A binder for this putative endonuclease from Bacteroidota faced a mixed chemical problem. The site combined aromatic and aliphatic side chains, which favor burial, with lysines and arginines, which need water or a polar partner. Covering the first kind risked stranding the second.

Target sequence: MKTLGTHNYYVYILTNKYKTVLYTGVTNDLKKRLYWHQNPEAIDKNFTFRYKCFFLIYFELFADIDTAIAREKQIKGWIRSKKDNLINEFNPKWKFLNDEI

Starting minibinder, 78 residues: QSEEMDRLIRRLLREQRELQRQIRRIREAAGGEESEAMAPFNVEPNFTEEDLRNPEMMEDAAEIFKNLAPAIPRYLLQ

Computed backbone of the complex, before any changes:
Amino acid sequence: MKTLGTHNYYVYILTNKYKTVLYTGVTNDLKKRLYWHQNPEAIDKNFTFRYKCFFLIYFELFADIDTAIAREKQIKGWIRSKKDNLINEFNPKWKFLNDEI
Amino acid sequence: QSEEMDRLIRRLLREQRELQRQIRRIREAAGGEESEAMAPFNVEPNFTEEDLRNPEMMEDAAEIFKNLAPAIPRYLLQ
């Protein structure tokens, strides 16, 4: 088993100011991805920017990309109440976590 | 009036549920792949009845539905 380098993959959920729209994603660099979501130069292809989903409210770390992708797919298939339960257990106040990562 | 607003809100919630259902089916068929064609479907609106009583949130919902609704038939035709 190699001990050099660890792949860090994040499944994350963003929301808008009013917490009425959710965006679920997966990335290997959460800080870079959050910056990309706020980049106005890609407005046609950056739908999180168009819908103002800039605010991180949930993240989950994985060492394996296939597991992270499977989790992202699972979460995206849930009804709202199940996503809310996941977020409520992790982040009960629905604080915006952007500066904490 | 309040009754007319209630009818509008219920119609918007029905549209949202249909959009959510169609987007989930599209994402399941794609198997979690990201592509330019999938970009509109990474955003999932989740307005409640209470949210839609707020005029700013209703405007946000209308804009989102306006952009998402046409993307579904465009995706399905490819």
């Amino acid at each position: 088993m190699k001990t050099l380098g660890t792949h860090n993959y994040y499944v994350y959920i963003l929301t808008n100011k009013y917490k009425t729209v959710l965006y679920t994603g997966v990335t290997n660099d959460l800080k870079k991805r959050l910056y990309w979501h706020q980049n106005p130069e890609a407005i046609d292809k950056n739908f999180t920017f168009r819908y103002k989903c800039f605010f991180l409210i949930y993240f989950e770390l994985f060492a394996d990309i296939d597991t992270a992708i499977a989790r992202e797919k699972q979460i995206k298939g849930w009804i709202r109440s199940k996503k809310d339960n996941l977020i409520n257990e992790f982040n009960p106040k629905w604080k915006f976590l952007n500066d904490e990562i | 009036q309040s009754e007319e607003m209630d009818r509008l809100i219920r119609r918007l919630l029905r549209e949202q549920r249909e959009l959510q259902r169609q987007i989930r089916r599209i994402r399941e068929a794609a198997g979690g792949e990201e592509s330019e064609a999938m970009a509109p479907f990474n955003v999932e609106p989740n307005f409640t009845e209470e949210d839609l009583r707020n005029p700013e949130m209703m405007e946000d919902a209308a804009e989102i539905f306006k952009n998402l609704a046409p993307a579904i038939p465009r995706y399905l035709l490819q």

Nothing was assayed; all structures and effects on binding were model predictions. Each mutant was made from, and compared with, the best design so far, called the incumbent.

## Mutant 1: position 43

The starting design had no reliable bound pose, so its contacts were unknown. With isoleucine in place of its loop residue Val43, predicted affinity held steady. The extra methylene left the pose unresolved and was not kept.

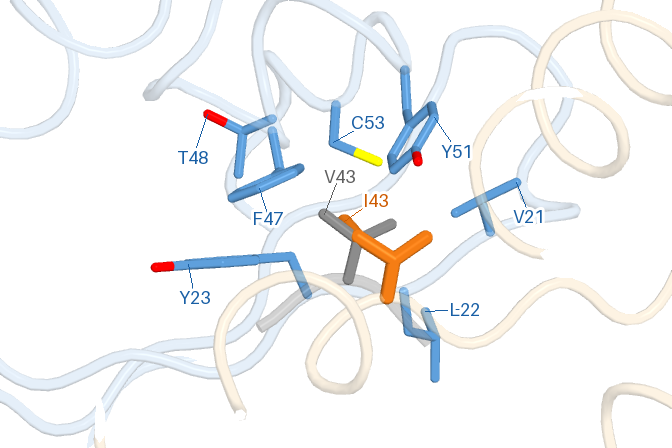
Isoleucine (orange) in place of Val43 (gray), with target residues in blue, including Val21, Phe47 and Tyr51. These views use one predicted model apiece and draw its polar contacts as dashes; the text goes by what most predictions agree on, which may be fewer bonds.

## Mutant 2: position 39

Binding was evaluated for proline in place of the binder's Ala39, which neither helped nor hurt in the model. Proline restricts backbone motion, but this loop substitution did not settle the docking, and alanine stayed.

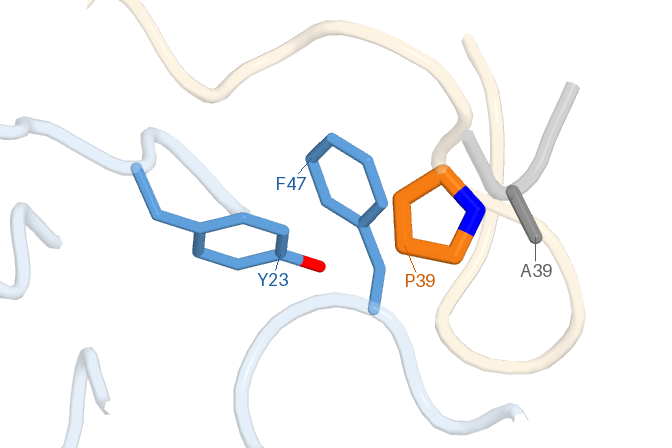
Proline in place of Ala39, with target Tyr23 and Phe47.

## Mutant 3: position 48

With glutamate in place of Thr48 in the binder's loop, the target was expected to be bound about as well as by the incumbent. The added charge brought no definite pose and was dropped.

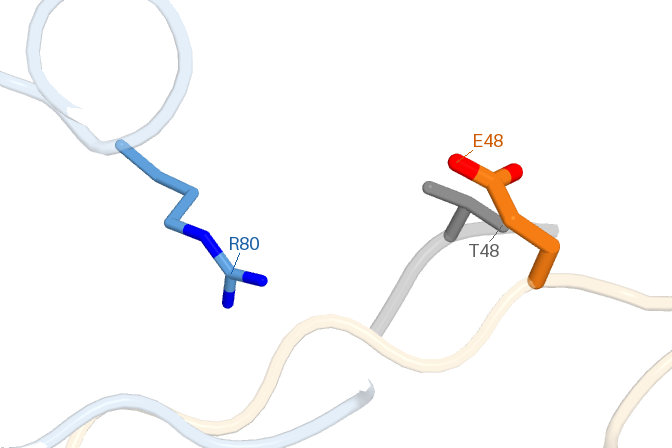
Glutamate in place of Thr48, with target Arg80.

## Mutant 4: position 44

The mutant with leucine in place of loop residue Glu44 lost predicted affinity and was discarded. No dependable contacts explained the loss, though it suggested that the carboxylate was useful.

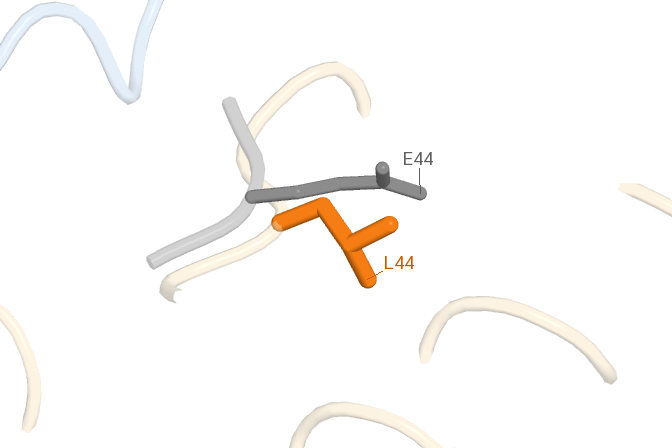
Leucine in place of Glu44, with the old binder laid onto the new pose and no target residue near enough to draw.

## Mutant 5: position 45

With tryptophan in place of the binder's Pro45, computed affinity went down, so proline stayed. The pose remained uncertain; the loop may have needed proline's rigidity or lacked room for an indole.

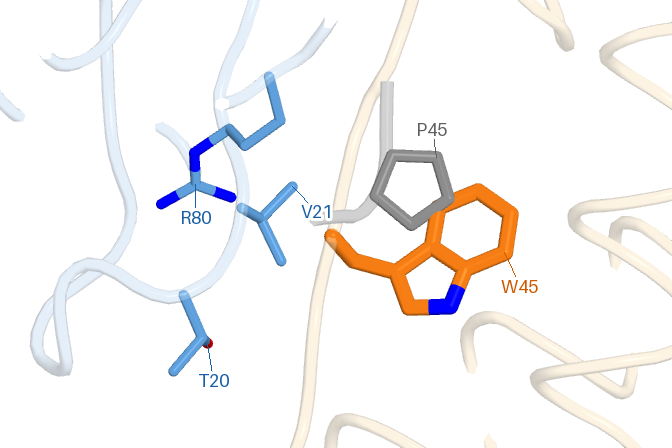
Tryptophan in place of Pro45, with target Thr20, Val21 and Arg80.

## Mutant 6: position 24

Asparagine in place of Arg24, in the binder's first helix, neither helped nor hurt modelled binding. Removing this positive charge left the docking undefined, and the incumbent stood.

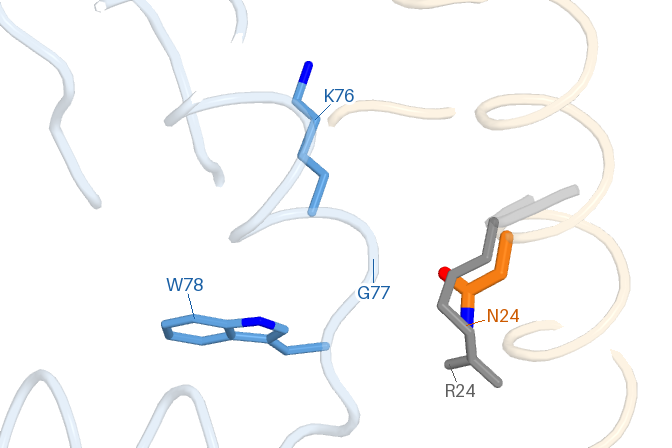
Asparagine in place of Arg24, with target Lys76, Gly77 and Trp78.

## Mutant 7: position 47

With glutamine in place of the binder's loop residue Phe47, the target was predicted to be bound worse than by the incumbent, which was retained. The aromatic ring may have mattered, although neither design had a trustworthy pose.

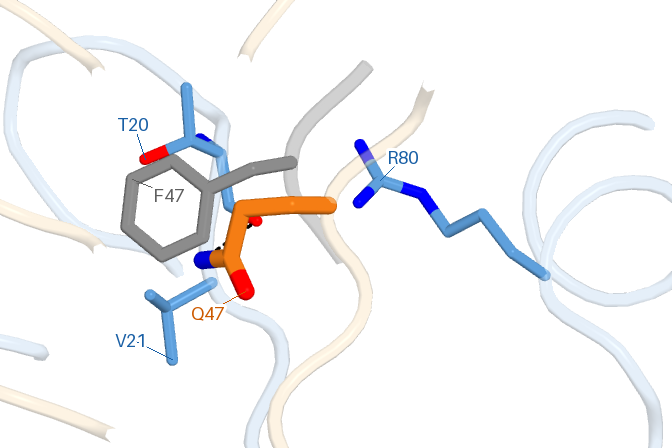
Glutamine in place of binder Phe47, with target Thr20, Val21 and Arg80.

## Mutant 8: position 47

The mutant with tyrosine in place of the binder's Phe47 gained predicted affinity and became the incumbent. A credible pose emerged, with Tyr47 resting against target Thr20 and Val21. Together with the glutamine result, this suggested that polarity alone was insufficient: the position favored a ring for packing, with a hydroxyl suited to a partly polar surface.

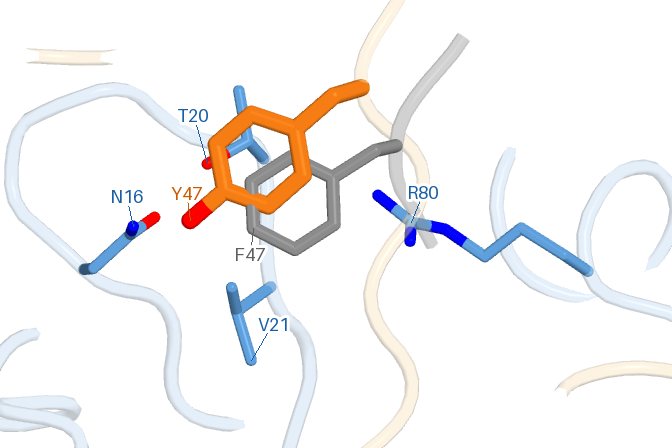
Tyrosine in place of binder Phe47, with target Asn16, Thr20, Val21 and Arg80.

## Mutant 9: positions 32 and 47

Two loop substitutions came together: tyrosine in place of Gly32, which had grazed target Lys73, and glutamine in place of Tyr47, which had lain against target Thr20 and Val21. Predicted affinity fell sharply, the pose became uncertain, and neither was kept. Losing the ring probably contributed, as in mutant 7, but the effect of position 32 could not be separated.

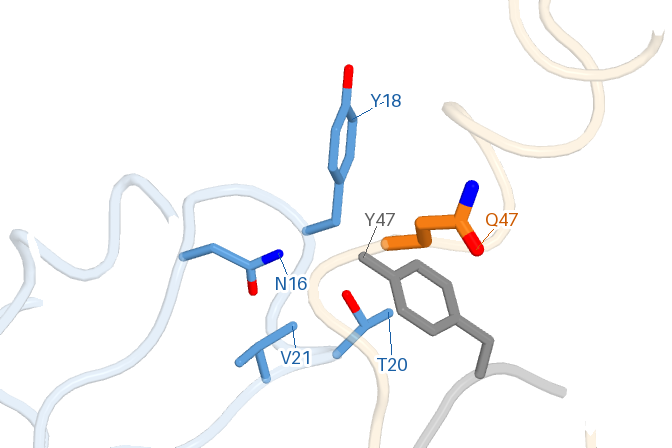
Glutamine in place of Tyr47, laid onto the earlier pose, with target Asn16, Tyr18, Thr20 and Val21.

## Mutant 10: position 57

Met57, in the binder's third helix, packed against target Tyr18. Binding was evaluated for phenylalanine in its place, which hurt in the model and was rejected. No reliable pose remained; perhaps a rigid ring fitted poorly where an aliphatic chain had sat.

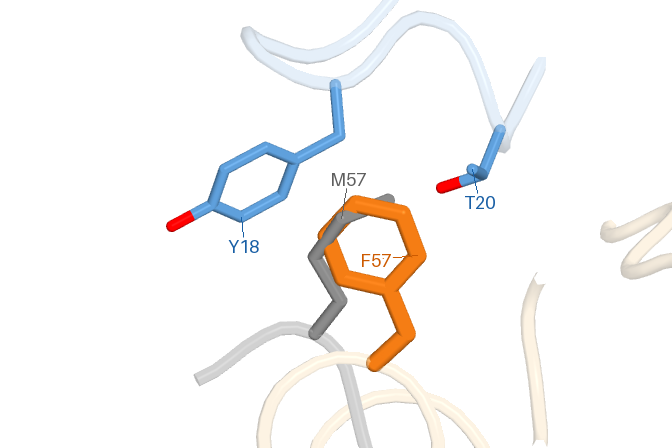
Phenylalanine in place of Met57, with target Tyr18 and Thr20.

## Mutant 11: position 45

The binder's Pro45 only brushed target Thr20, Val21 and Arg80. With aspartate in its place, the target was expected to be bound far worse than by the incumbent. The docking lost definition, and proline stayed. Since two very different replacements had both fared badly, proline probably served by shaping the loop.

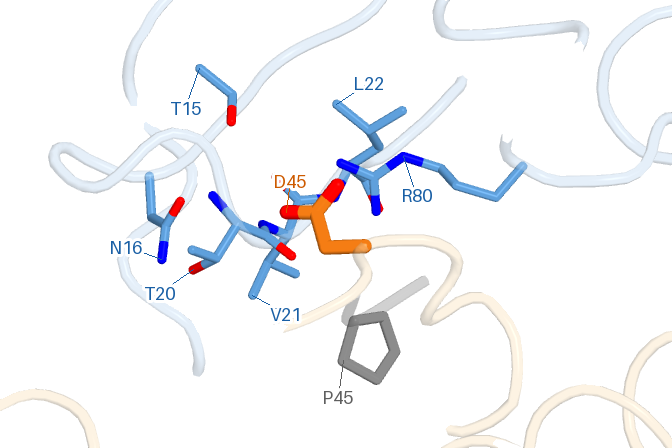
Aspartate in place of Pro45, laid onto the earlier pose, with target residues including Thr20, Val21 and Arg80.

## Mutant 12: position 34

The binder's loop residue Glu34 formed a salt bridge with target Lys76 but lay near the like-charged Glu72. The mutant with asparagine in its place kept about the same predicted affinity and was not adopted. Asn34 hydrogen-bonded to both target residues, while binder Asn42 gained packing against target Lys76 and binder Asn67 a hydrogen bond to target Arg50. These gains and the relieved repulsion may have offset the lost bridge.

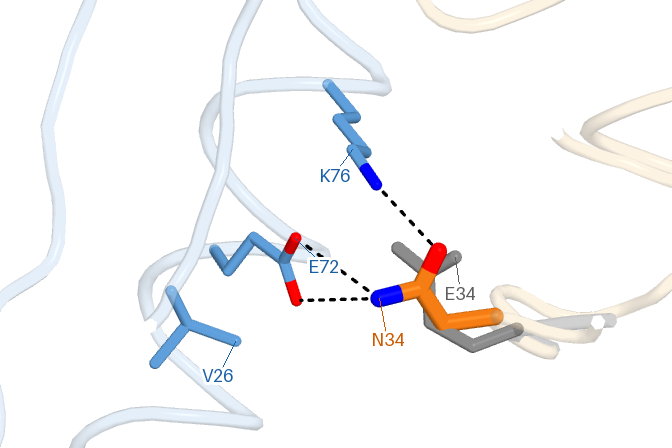
Asparagine in place of Glu34, with target Val26, Glu72 and Lys76.

## Mutant 13: position 44

The binder's Glu44 made backbone hydrogen bonds to target Leu22 and Arg80, and both packed and formed a salt bridge with target Lys83. With aspartate in its place, computed affinity went up, giving a new incumbent. Asp44 preserved the hydrogen bonds and bridge but packed against Arg80 instead. The shorter chain may have held the charge, which leucine had lacked, at a lower cost in flexibility.

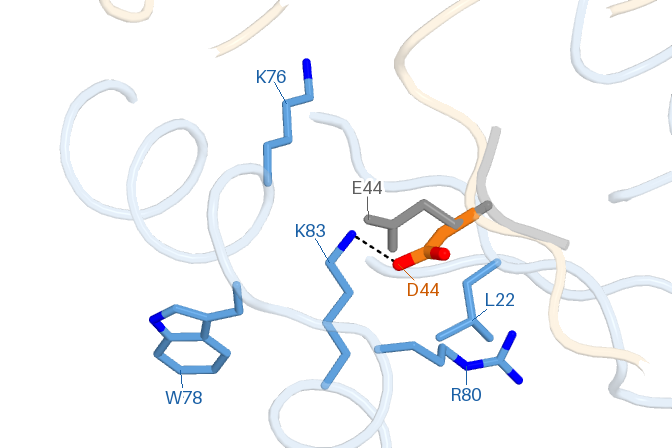
Aspartate in place of Glu44, with target residues including Leu22, Arg80 and Lys83.

## Mutant 14: positions 57 and 70

The third helix received isoleucine in place of Met57, which had touched target Tyr18, and glutamate in place of Pro70, which had no persistent target contact. The pair helped predicted binding, and both were carried forward. Ile57 still met Tyr18, and Glu70 found no steady partner. Isoleucine may have fitted more snugly, or removing proline may have steadied the helix; neither substitution was tested alone.

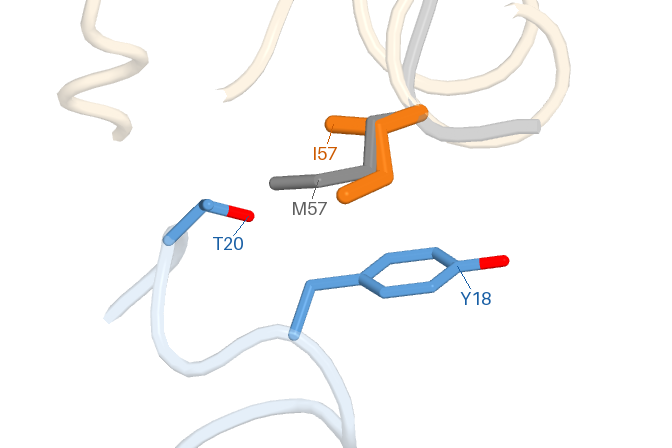
Isoleucine in place of Met57, with target Tyr18 and Thr20.

## Mutant 15: positions 40 and 44

The loop received valine in place of Pro40, which had leaned on target Phe47, and glycine in place of Asp44, which had engaged target Leu22, Arg80 and Lys83. The target was predicted to be bound far worse than by the incumbent, and both substitutions were discarded. No clear pose survived. A lost carboxylate and a looser loop were plausible causes, but their shares were unknown.

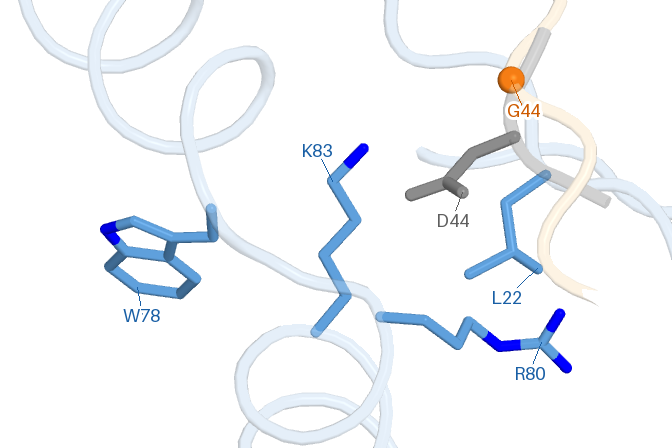
Glycine in place of Asp44, with target Leu22, Trp78, Arg80 and Lys83.

## Mutant 16: position 25

Arg25, in the binder's first helix, made no lasting target contact. The mutant with glutamate in its place gained predicted affinity and became the incumbent. Glu25 made none either, so contacts did not explain the gain. The charge reversal may have improved long-range attraction to this basic site.

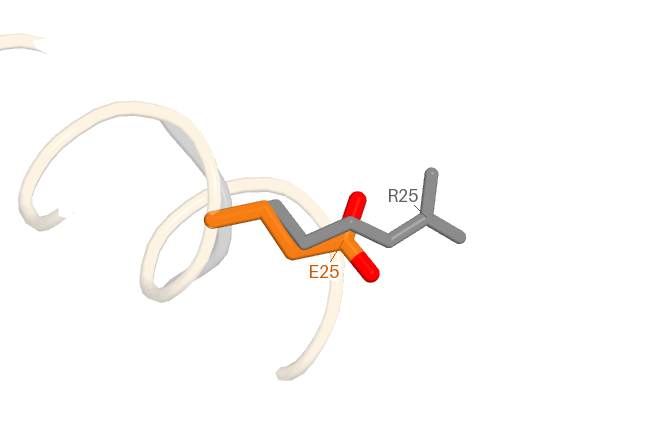
Glutamate in place of Arg25, with no target residue near enough to draw.

## What the target favored

Mutant 16 was the best overall and was predicted to bind far better than the start, through a confidently modelled interface. It carried Glu25, Asp44, Tyr47, Ile57 and Glu70.

Final sequence: QSEEMDRLIRRLLREQRELQRQIREIREAAGGEESEAMAPFNVDPNYTEEDLRNPEIMEDAAEIFKNLAEAIPRYLLQ

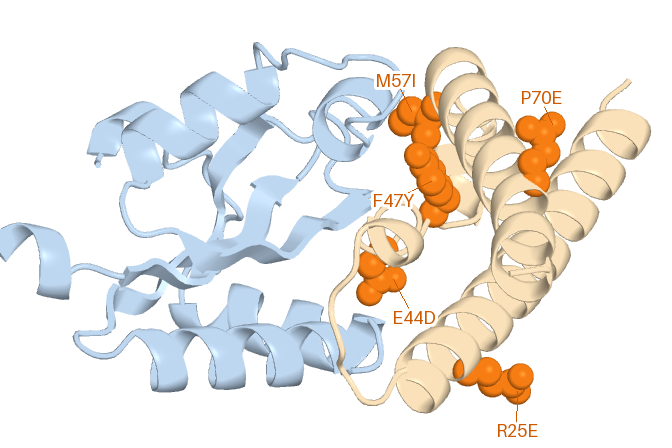
The final complex, with the target pale blue, the binder pale orange and the substituted side chains as orange spheres.

The binder's loop carried much of the modelled interface. Asp44 and Asn46 paired their backbones with target Leu22 and Thr20, respectively, and Tyr47 now also hydrogen-bonded to Thr20. Binder Ala39, Pro40 and Val43 covered target Phe47. From the third helix, Glu56 and Ile57 met target Tyr18, while Ile64 and Asn67 met target Tyr51.

The predictions favored a binder with a short acidic side chain at 44 facing target Arg80 and Lys83, proline at 45, tyrosine at 47, and glutamate over arginine at 25. Position 57 appeared to suit an aliphatic chain, although isoleucine was favored only in company with Glu70. They argued against removing the charge at 44 or the ring at 47, placing phenylalanine at 57, and making substitutions likely to loosen the loop.